The surface this nanobody covers is a largely helical face, bordered by a proline-rich loop, on a phage tail fibre protein from Methyloversatilis. All structures and binding effects here are computed, not measured, and may be mistaken.

Target sequence, possibly a single domain: MLSRADKLHAERCERSVQRHMDTVAQSWSYDDMRAACTYADEPAVPQFQAEGAALRAWRSLCWAACYQMLNQTIAAGTPRPSVEEVIAALPPVPSRPEVS

Starting nanobody: EVQLVESGGGLVQPGGSLRLSCAASGRTSSIEAMAWFRQAPGQEREFVAGIFVLSGSTLYADSVRGRFTNSRDNSKNTLYLQMNSLRAEDTAVYYCAAVAPDESGGSSDGSNIVYWGQGTLVTVSS

Computed backbone of the complex, before any changes:
């Protein structure tokens, strides 16, 4: 079903989405998104847990938005979105949670 | 497994208001975030609003910021979308989404599963 061109395009979009998410995690002082997500289940430091849970959920919504857009254009036979268009369609960057 | 049922869609005049509901059932204690997406005729499904369960923080697409309010009933696993100052371009099928861990015993790559509802139609028309 997927052409070689469709697979290569999806890989380009995936790399860009991953870089975008890693940049956001780094702006919150984590090494990358993967590192940030490890804190999602860390109750001993409530601030880290709140941040990790938010980023982990946001990551999943970003992948959902990315794959919905790519799959829909393939199914409809419409032009592939640019990498920039895929990034622009992602859920906005969350604010860092505030834990009292 | 998480099940989502949207309700509250309908016909409304421009400038009007409408409140959508999304009731979650099943493995609801594992839900980490809930969101609304929408799909207008001939358009791609787009993110509208989201809420993170742990913090209560909300996100909004630029096109709806200031007009739509996302909220969640803490005790009922129900997501609400209050839509005010509705415009013709808000006409779409609105889908509820929930983010939860993979049921297969954990995430080997840290990924969650996104569950979708069946959608509720909102029509904004004179």
């Amino acid at each position: 079903m997927l052409s070689r061109a469709d697979k290569l395009h999806a890989e380009r979009c995936e790399r860009s989405v991953q870089r975008h998410m890693d940049t956001v995690a780094q702006s919150w002082s984590y090494d990358d998104m993967r590192a940030a997500c490890t804190y999602a289940d860390e109750p001993a430091v409530p601030q880290f847990q709140a941040e990790g849970a938010a980023l982990r959920a946001w990551r999943s919504l970003c992948w959902a938005a990315c794959y919905q857009m790519l799959n829909q254009t393939i199914a409809a036979g419409t032009p592939r979105p640019s990498v920039e268009e895929v990034i622009a369609a992602l859920p906005p960057v969350p604010s860092r949670p505030e834990v009292s | 497994e998480v099940q989502l049922v949207e309700s509250g869609g309908g016909l409304v005049q421009p400038g009007g208001s409408l409140r959508l509901s999304c009731a979650a059932s099943g493995r609801t204690s594992s839900i980490e975030a809930m969101a609304w997406f929408r799909q207008a005729p001939g358009q791609e499904r787009e993110f509208v609003a989201g809420i993170f369960v742990l913090s209560g923080s909300t996100l909004y697409a630029d096109s709806v910021r200031g007009r739509f309010t996302n909220s969640r009933d803490n005790s009922k696993n129900t997501l609400y979308l209050q839509m005010n100052s509705l415009r013709a371009e808000d006409t779409a099928v609105y889908y509820c989404a929930a983010v939860a861990p993979d049921e297969s015993g954990g995430s080997s790559d840290g990924s969650n599963i996104v569950y979708w509802g069946q959608g509720t139609l909102v029509t904004v028309s004179s």

Residues are numbered sequentially along each chain, not by an antibody scheme. Swaps are always in the binder, and each variant is made from and compared with the incumbent, the best design so far.

Binder Ala33, in CDR1, just grazes target Ala57. Does Ala33Ile cost anything in binding?

Prediction: Yes, a great deal. No reliable bound arrangement emerges, perhaps because a branched side chain needs more room than the target helix leaves.

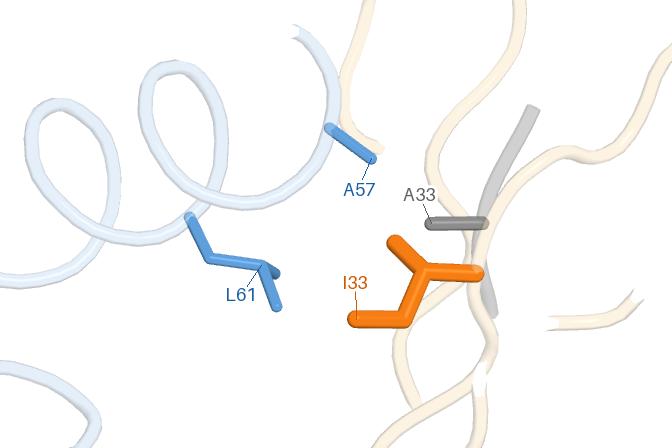
Ala33Ile beside target Ala57 and Leu61, with the old side chain gray, the new one orange and target residues blue. Dashes in these pictures mark polar contacts in a single prediction; only those that persist from model to model count as bonds in the text.

Binder Ala35, also in CDR1, rests against target Leu61. Does Ala35Leu help, hurt or make no difference?

Prediction: It hurts badly, leaving the binder's placement uncertain. Alanine already reaches Leu61, so three more carbons probably push the surfaces apart.

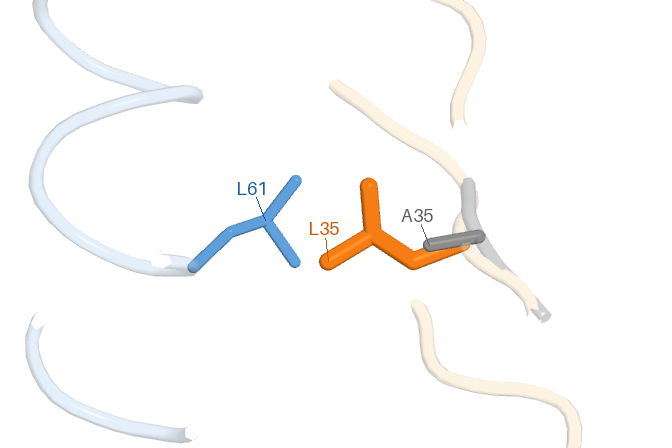
Ala35Leu near target Leu61, with the variant laid onto the earlier design's pose.

Binder Ser57, in CDR2, has no lasting contact with the target. Would Ser57Arg leave the nanobody a stronger or a weaker binder?

Prediction: Much weaker, with no dependable model of the complex. Lost contacts cannot explain this, though a long, positive side chain may sit poorly near target Arg96.

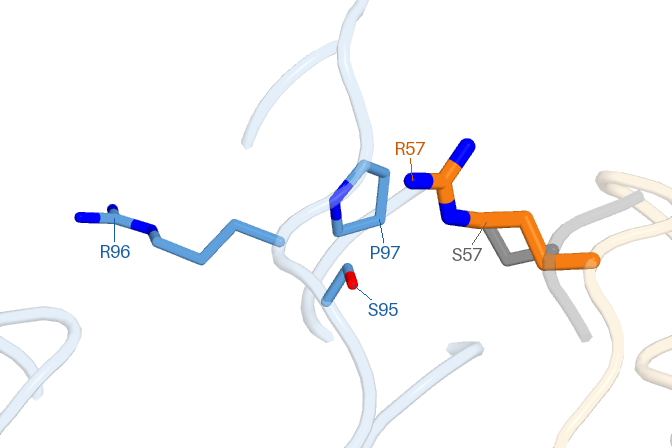
Ser57Arg with target Ser95, Arg96 and Pro97.

Binder Glu32, in CDR1, forms a salt bridge with target Arg56. Is Glu32Met deleterious?

Prediction: Yes, severely, and no convincing docking remains. Methionine has similar reach but no charge, which suggests that the ion pair matters.

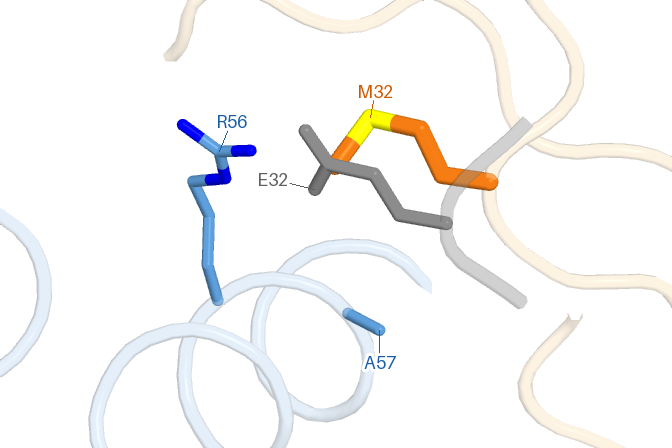
Glu32Met with target Arg56 and Ala57.

Binder Phe52, in CDR2, lies against target Ala54, Ala57, Trp58 and Pro94. What is the expected outcome of Phe52Leu?

Prediction: Likely improved binding, and this variant becomes the incumbent. Leucine keeps all four partners. Binder Ala33 now meets target Leu61 and binder Asn112 hydrogen-bonds to target Ser60, while binder Ala35, Gln43 and Glu44 lose contacts with target Leu61, Gln72 and Met69, respectively. The smaller hydrophobic side chain may let the binder settle more comfortably.

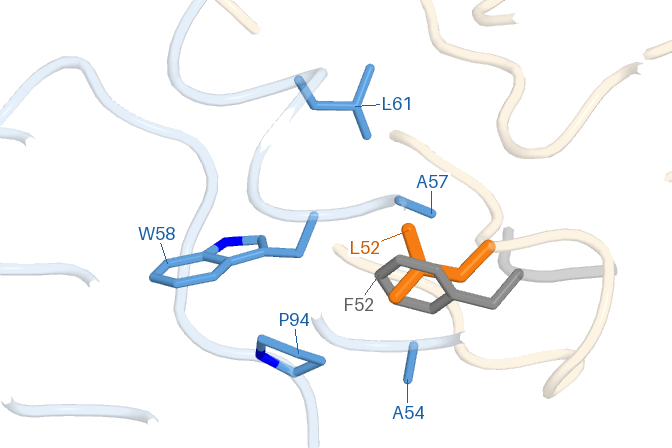
Phe52Leu among target Ala54, Ala57, Trp58, Leu61 and Pro94.

Binder Leu59, in CDR2, sits on target Pro92 and Pro94. Would a Leu59Tyr variant lose grip?

Prediction: Yes, its grip loosens. Tyrosine keeps both prolines, but binder Glu44, Leu52 and Leu54 part from target Thr73, Trp58 and Ala53, respectively. The ring may nudge the binder out of position.

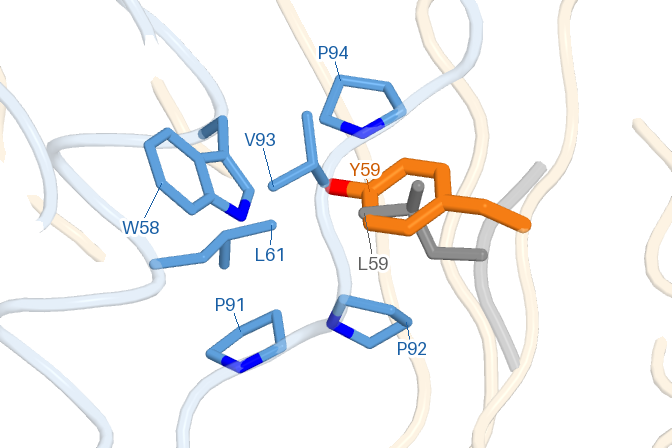
Leu59Tyr near target Trp58, Leu61 and the loop from Pro91 to Pro94.

Binder Leu52 occupies the patch formed by target Ala54, Ala57, Trp58 and Pro94. Does Leu52Tyr cost any binding?

Prediction: Yes, the loss is large, and the complex cannot be placed with confidence. A hydroxyl-bearing ring is probably too bulky for this nonpolar site.

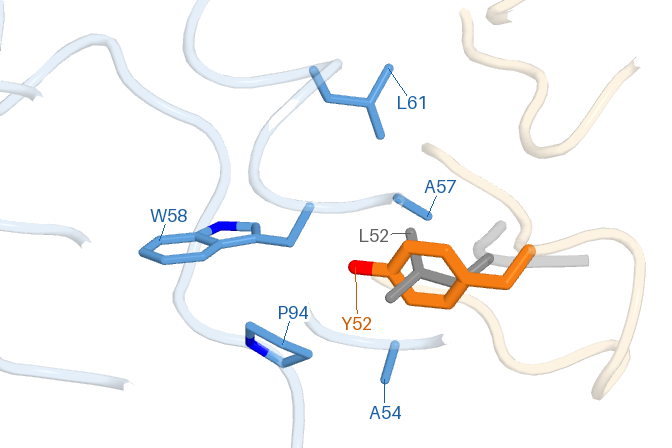
Leu52Tyr with target Ala54, Ala57, Trp58, Leu61 and Pro94.

In the incumbent, binder Ala33 touches target Leu61. How does Ala33Leu rate: helpful, harmful or neutral?

Prediction: Very harmful, with no trustworthy bound model. Leucine branches farther from the backbone than isoleucine yet also fails, pointing to size as the problem.

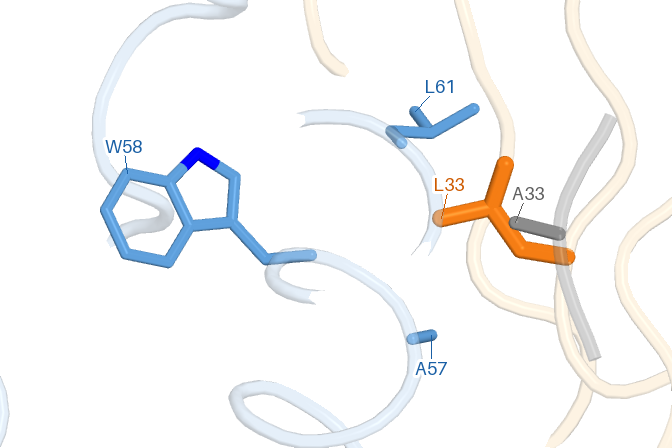
Ala33Leu with target Ala57, Trp58 and Leu61.

Binder Glu32 pairs with target Arg56, binder Leu54 in CDR2 touches target Ala53, and binder Ser111 in CDR3 has no steady partner. Would Glu32Asp/Leu54Lys/Ser111Tyr bind better or worse?

Prediction: Better, and all three swaps enter the incumbent. Asp32 preserves the salt bridge. Lys54 still touches target Ala53 and adds a salt bridge to target Asp41, although it comes close to the like charge of Arg56. Tyr111 makes no steady contact here. The new ion pair is a plausible benefit, but no swap can be credited alone.

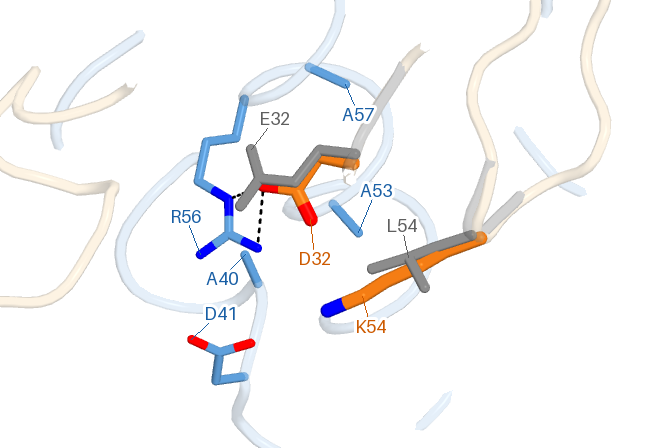
Leu54Lys and Glu32Asp with target Ala40, Asp41, Ala53, Arg56 and Ala57.

Binder Leu52 now contacts target Ala54, Ala57 and Pro94. Is the reversion Leu52Phe deleterious?

Prediction: Yes, strongly. The ring reaches target Trp58 but gives up Ala54, and binder Ala33 loses target Leu61. Binder Lys54 moves away from target Arg56, which evidently does not compensate. Phenylalanine has no hydroxyl, so bulk seems enough to upset this site.

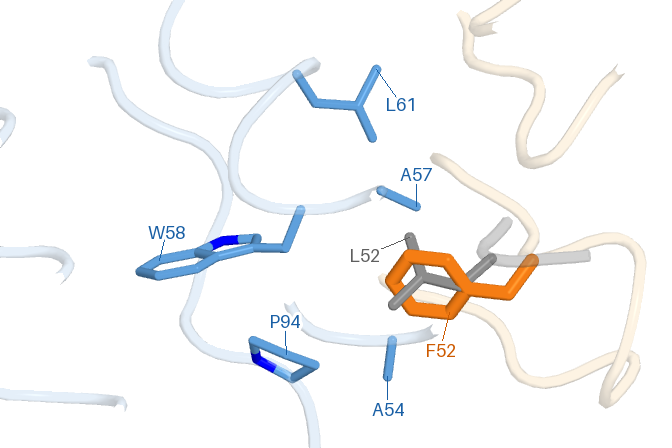
Leu52Phe with target Ala54, Ala57, Trp58, Leu61 and Pro94.

Binder Asp109, in CDR3, only brushes target Arg59. What outcome is expected for Asp109Ser?

Prediction: Likely impaired binding. Serine finds no steady partner, and binder Gln39 loses a hydrogen bond to target Gln72, though binder Asp32 gains contact with target Ala57. The acid may have offered a loose attraction to Arg59 or helped shape CDR3.

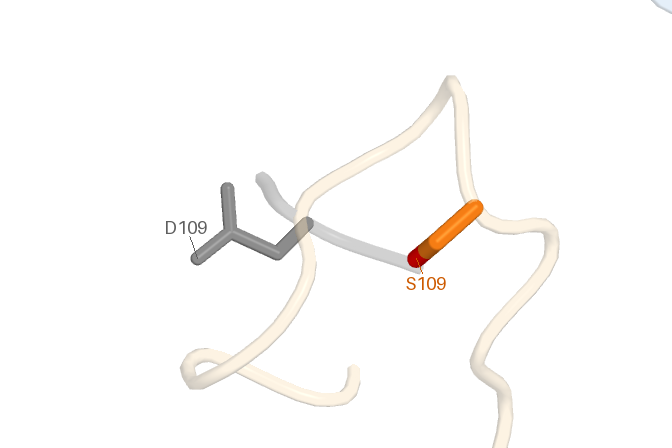
Asp109Ser, with the old binder laid onto the new pose and no target residue close enough to draw.

Binder Ala33 meets target Leu61, binder Ser55 in CDR2 skims target Ala54 and Pro97, and binder Leu59 covers target Pro92 and Pro94. Would Ala33Asn/Ser55Gly/Leu59Asn lose grip?

Prediction: Yes, its grip loosens greatly, and no credible docking appears. Two nonpolar contacts turn polar while glycine may make CDR2 floppier, but the effects cannot be separated.

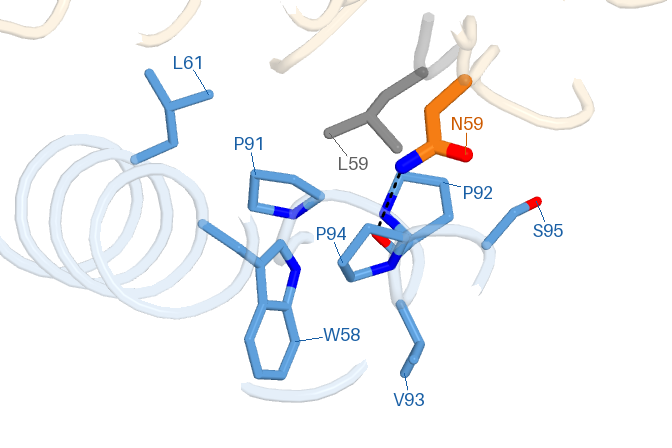
Leu59Asn near target Trp58, Leu61 and the loop from Pro91 to Ser95.

Binder Asp32 pairs with target Arg56, binder Ala33 touches target Leu61, and binder Leu52 contacts target Ala54, Ala57 and Pro94. Is there a binding cost to Asp32Thr/Ala33Ile/Leu52Phe?

Prediction: Yes, a heavy one, with the binder's position unresolved. Ala33Ile and Leu52Phe each fared badly alone, so this says little about threonine, although it does remove the charge facing Arg56.

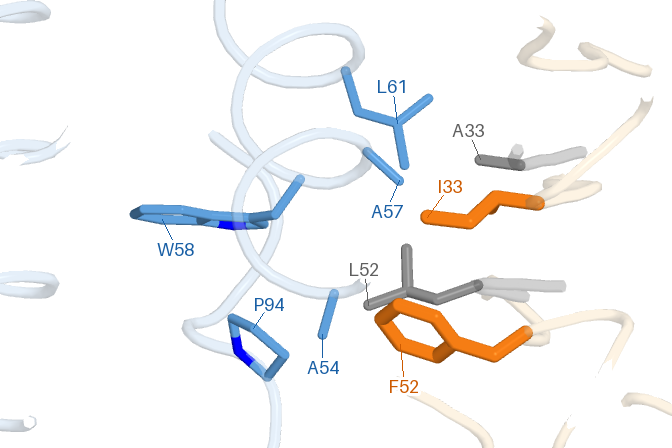
Leu52Phe and Ala33Ile with target Ala54, Ala57, Trp58, Leu61 and Pro94.

Binder Leu52 still rests on target Ala54, Ala57 and Pro94. With Asp32, Lys54 and Tyr111 now in the binder, does Leu52Tyr help, hurt or leave binding unchanged?

Prediction: It hurts greatly. Tyrosine keeps those three partners, and binder Lys54 gains a hydrogen bond to target Gln49 while moving away from Arg56. However, binder Ala33 loses target Leu61 and binder Glu44 loses target Thr73. As with phenylalanine, the ring seems to fit at its neighbours' expense.

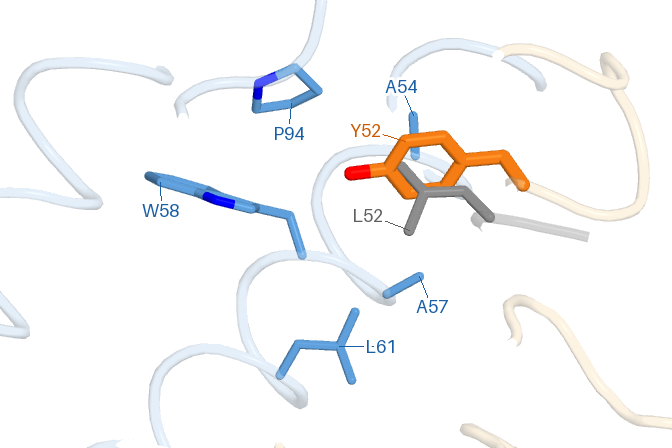
Leu52Tyr among target Ala54, Ala57, Trp58, Leu61 and Pro94.

Binder Leu59 lies across target Pro92 and Pro94. Would Leu59Phe make a better or worse binder?

Prediction: Worse. The ring keeps both prolines and adds target Leu61 and Pro91, and binder Tyr111 reaches target Trp63. Yet binder Ala33 loses target Leu61, and binder Lys54 shifts away from target Arg56. Both aromatics tried here fall short, suggesting that ring bulk disturbs the fit despite any added contacts.

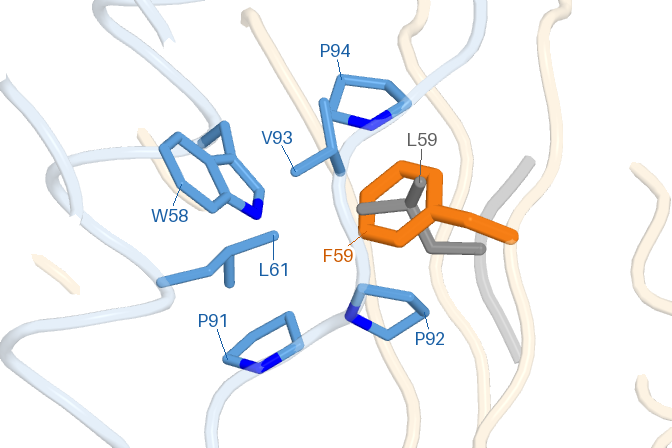
Leu59Phe near target Trp58, Leu61 and the loop from Pro91 to Pro94.

Binder Ser55 lightly touches target Ala54 and Pro97. Is Ser55Asn deleterious?

Prediction: Yes, binding weakens. Asparagine makes the same faint contacts, and binder Gly110 gains a backbone hydrogen bond to target Arg59. The contacts do not explain the decline.

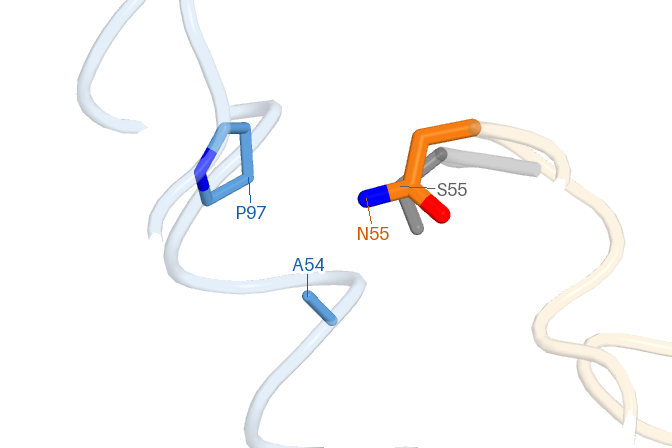
Ser55Asn with target Ala54 and Pro97.

Binder Val114, in CDR3, presses against target Ala64. What is the expected outcome of Val114Ala?

Prediction: Likely improved binding, and the swap is kept. Alanine still meets target Ala64, while binder Asp32 gains target Ala57 and binder Glu44 loses target Thr73. Trimming two methyl groups may let CDR3 lie closer to the helix.

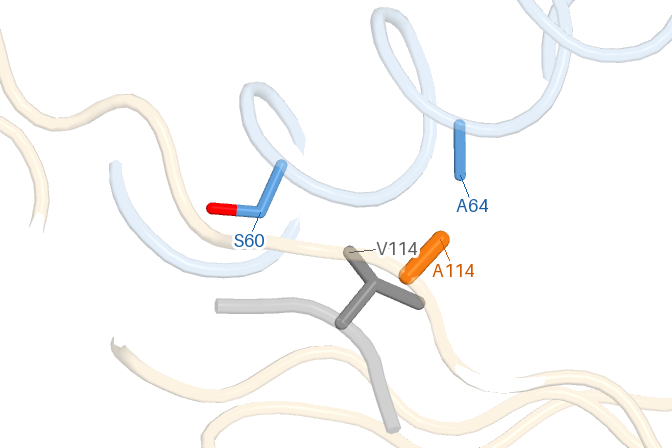
Val114Ala with target Ser60 and Ala64.

The best design overall carries Glu32Asp/Phe52Leu/Leu54Lys/Ser111Tyr/Val114Ala. It is predicted to bind far better than the starting nanobody, through a confidently modelled interface.

Final sequence: EVQLVESGGGLVQPGGSLRLSCAASGRTSSIDAMAWFRQAPGQEREFVAGILVKSGSTLYADSVRGRFTNSRDNSKNTLYLQMNSLRAEDTAVYYCAAVAPDESGGSSDGYNIAYWGQGTLVTVSS

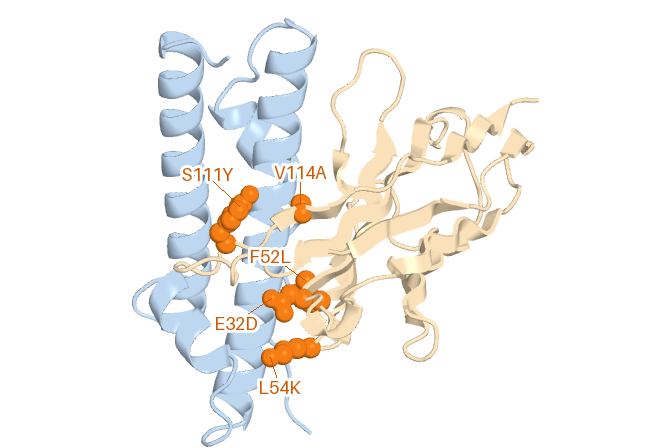
The whole final complex, with the target pale blue, the binder pale orange and side chains that differ from the start as orange spheres.

The predictions favor compact, nonpolar side chains against this target's alanine-rich helix and neighbouring prolines. In the binder, that means alanine at 33 and 35 against target Leu61, and at 114 against target Ala64. Leucine suits position 52, among target Ala54, Ala57, Trp58 and Pro94, and position 59, over target Pro92 and Pro94.

They also favor an acid at binder position 32, facing target Arg56, and keeping binder Asp109 near target Arg59. Binder Lys54 pairs with target Asp41, and binder Tyr111 ends up against target Trp63 and Tyr67, though neither swap was tested alone. Unvaried binder residues complete the modelled interface, including Phe37 on target Ala65, Phe47 on target Pro91 and Pro92, Trp116 on target Ala64 and Gln68, and hydrogen bonds from Gln39 to target Gln72 and from Asn112 to target Ser60.

The binder changes they disfavor are larger side chains at 33 or 35, aromatic rings at 52 or 59, loss of the acid at 32 or 109, asparagine at 55 and arginine at 57. On this surface, predicted binding appears to depend more on a close fit than on added bulk.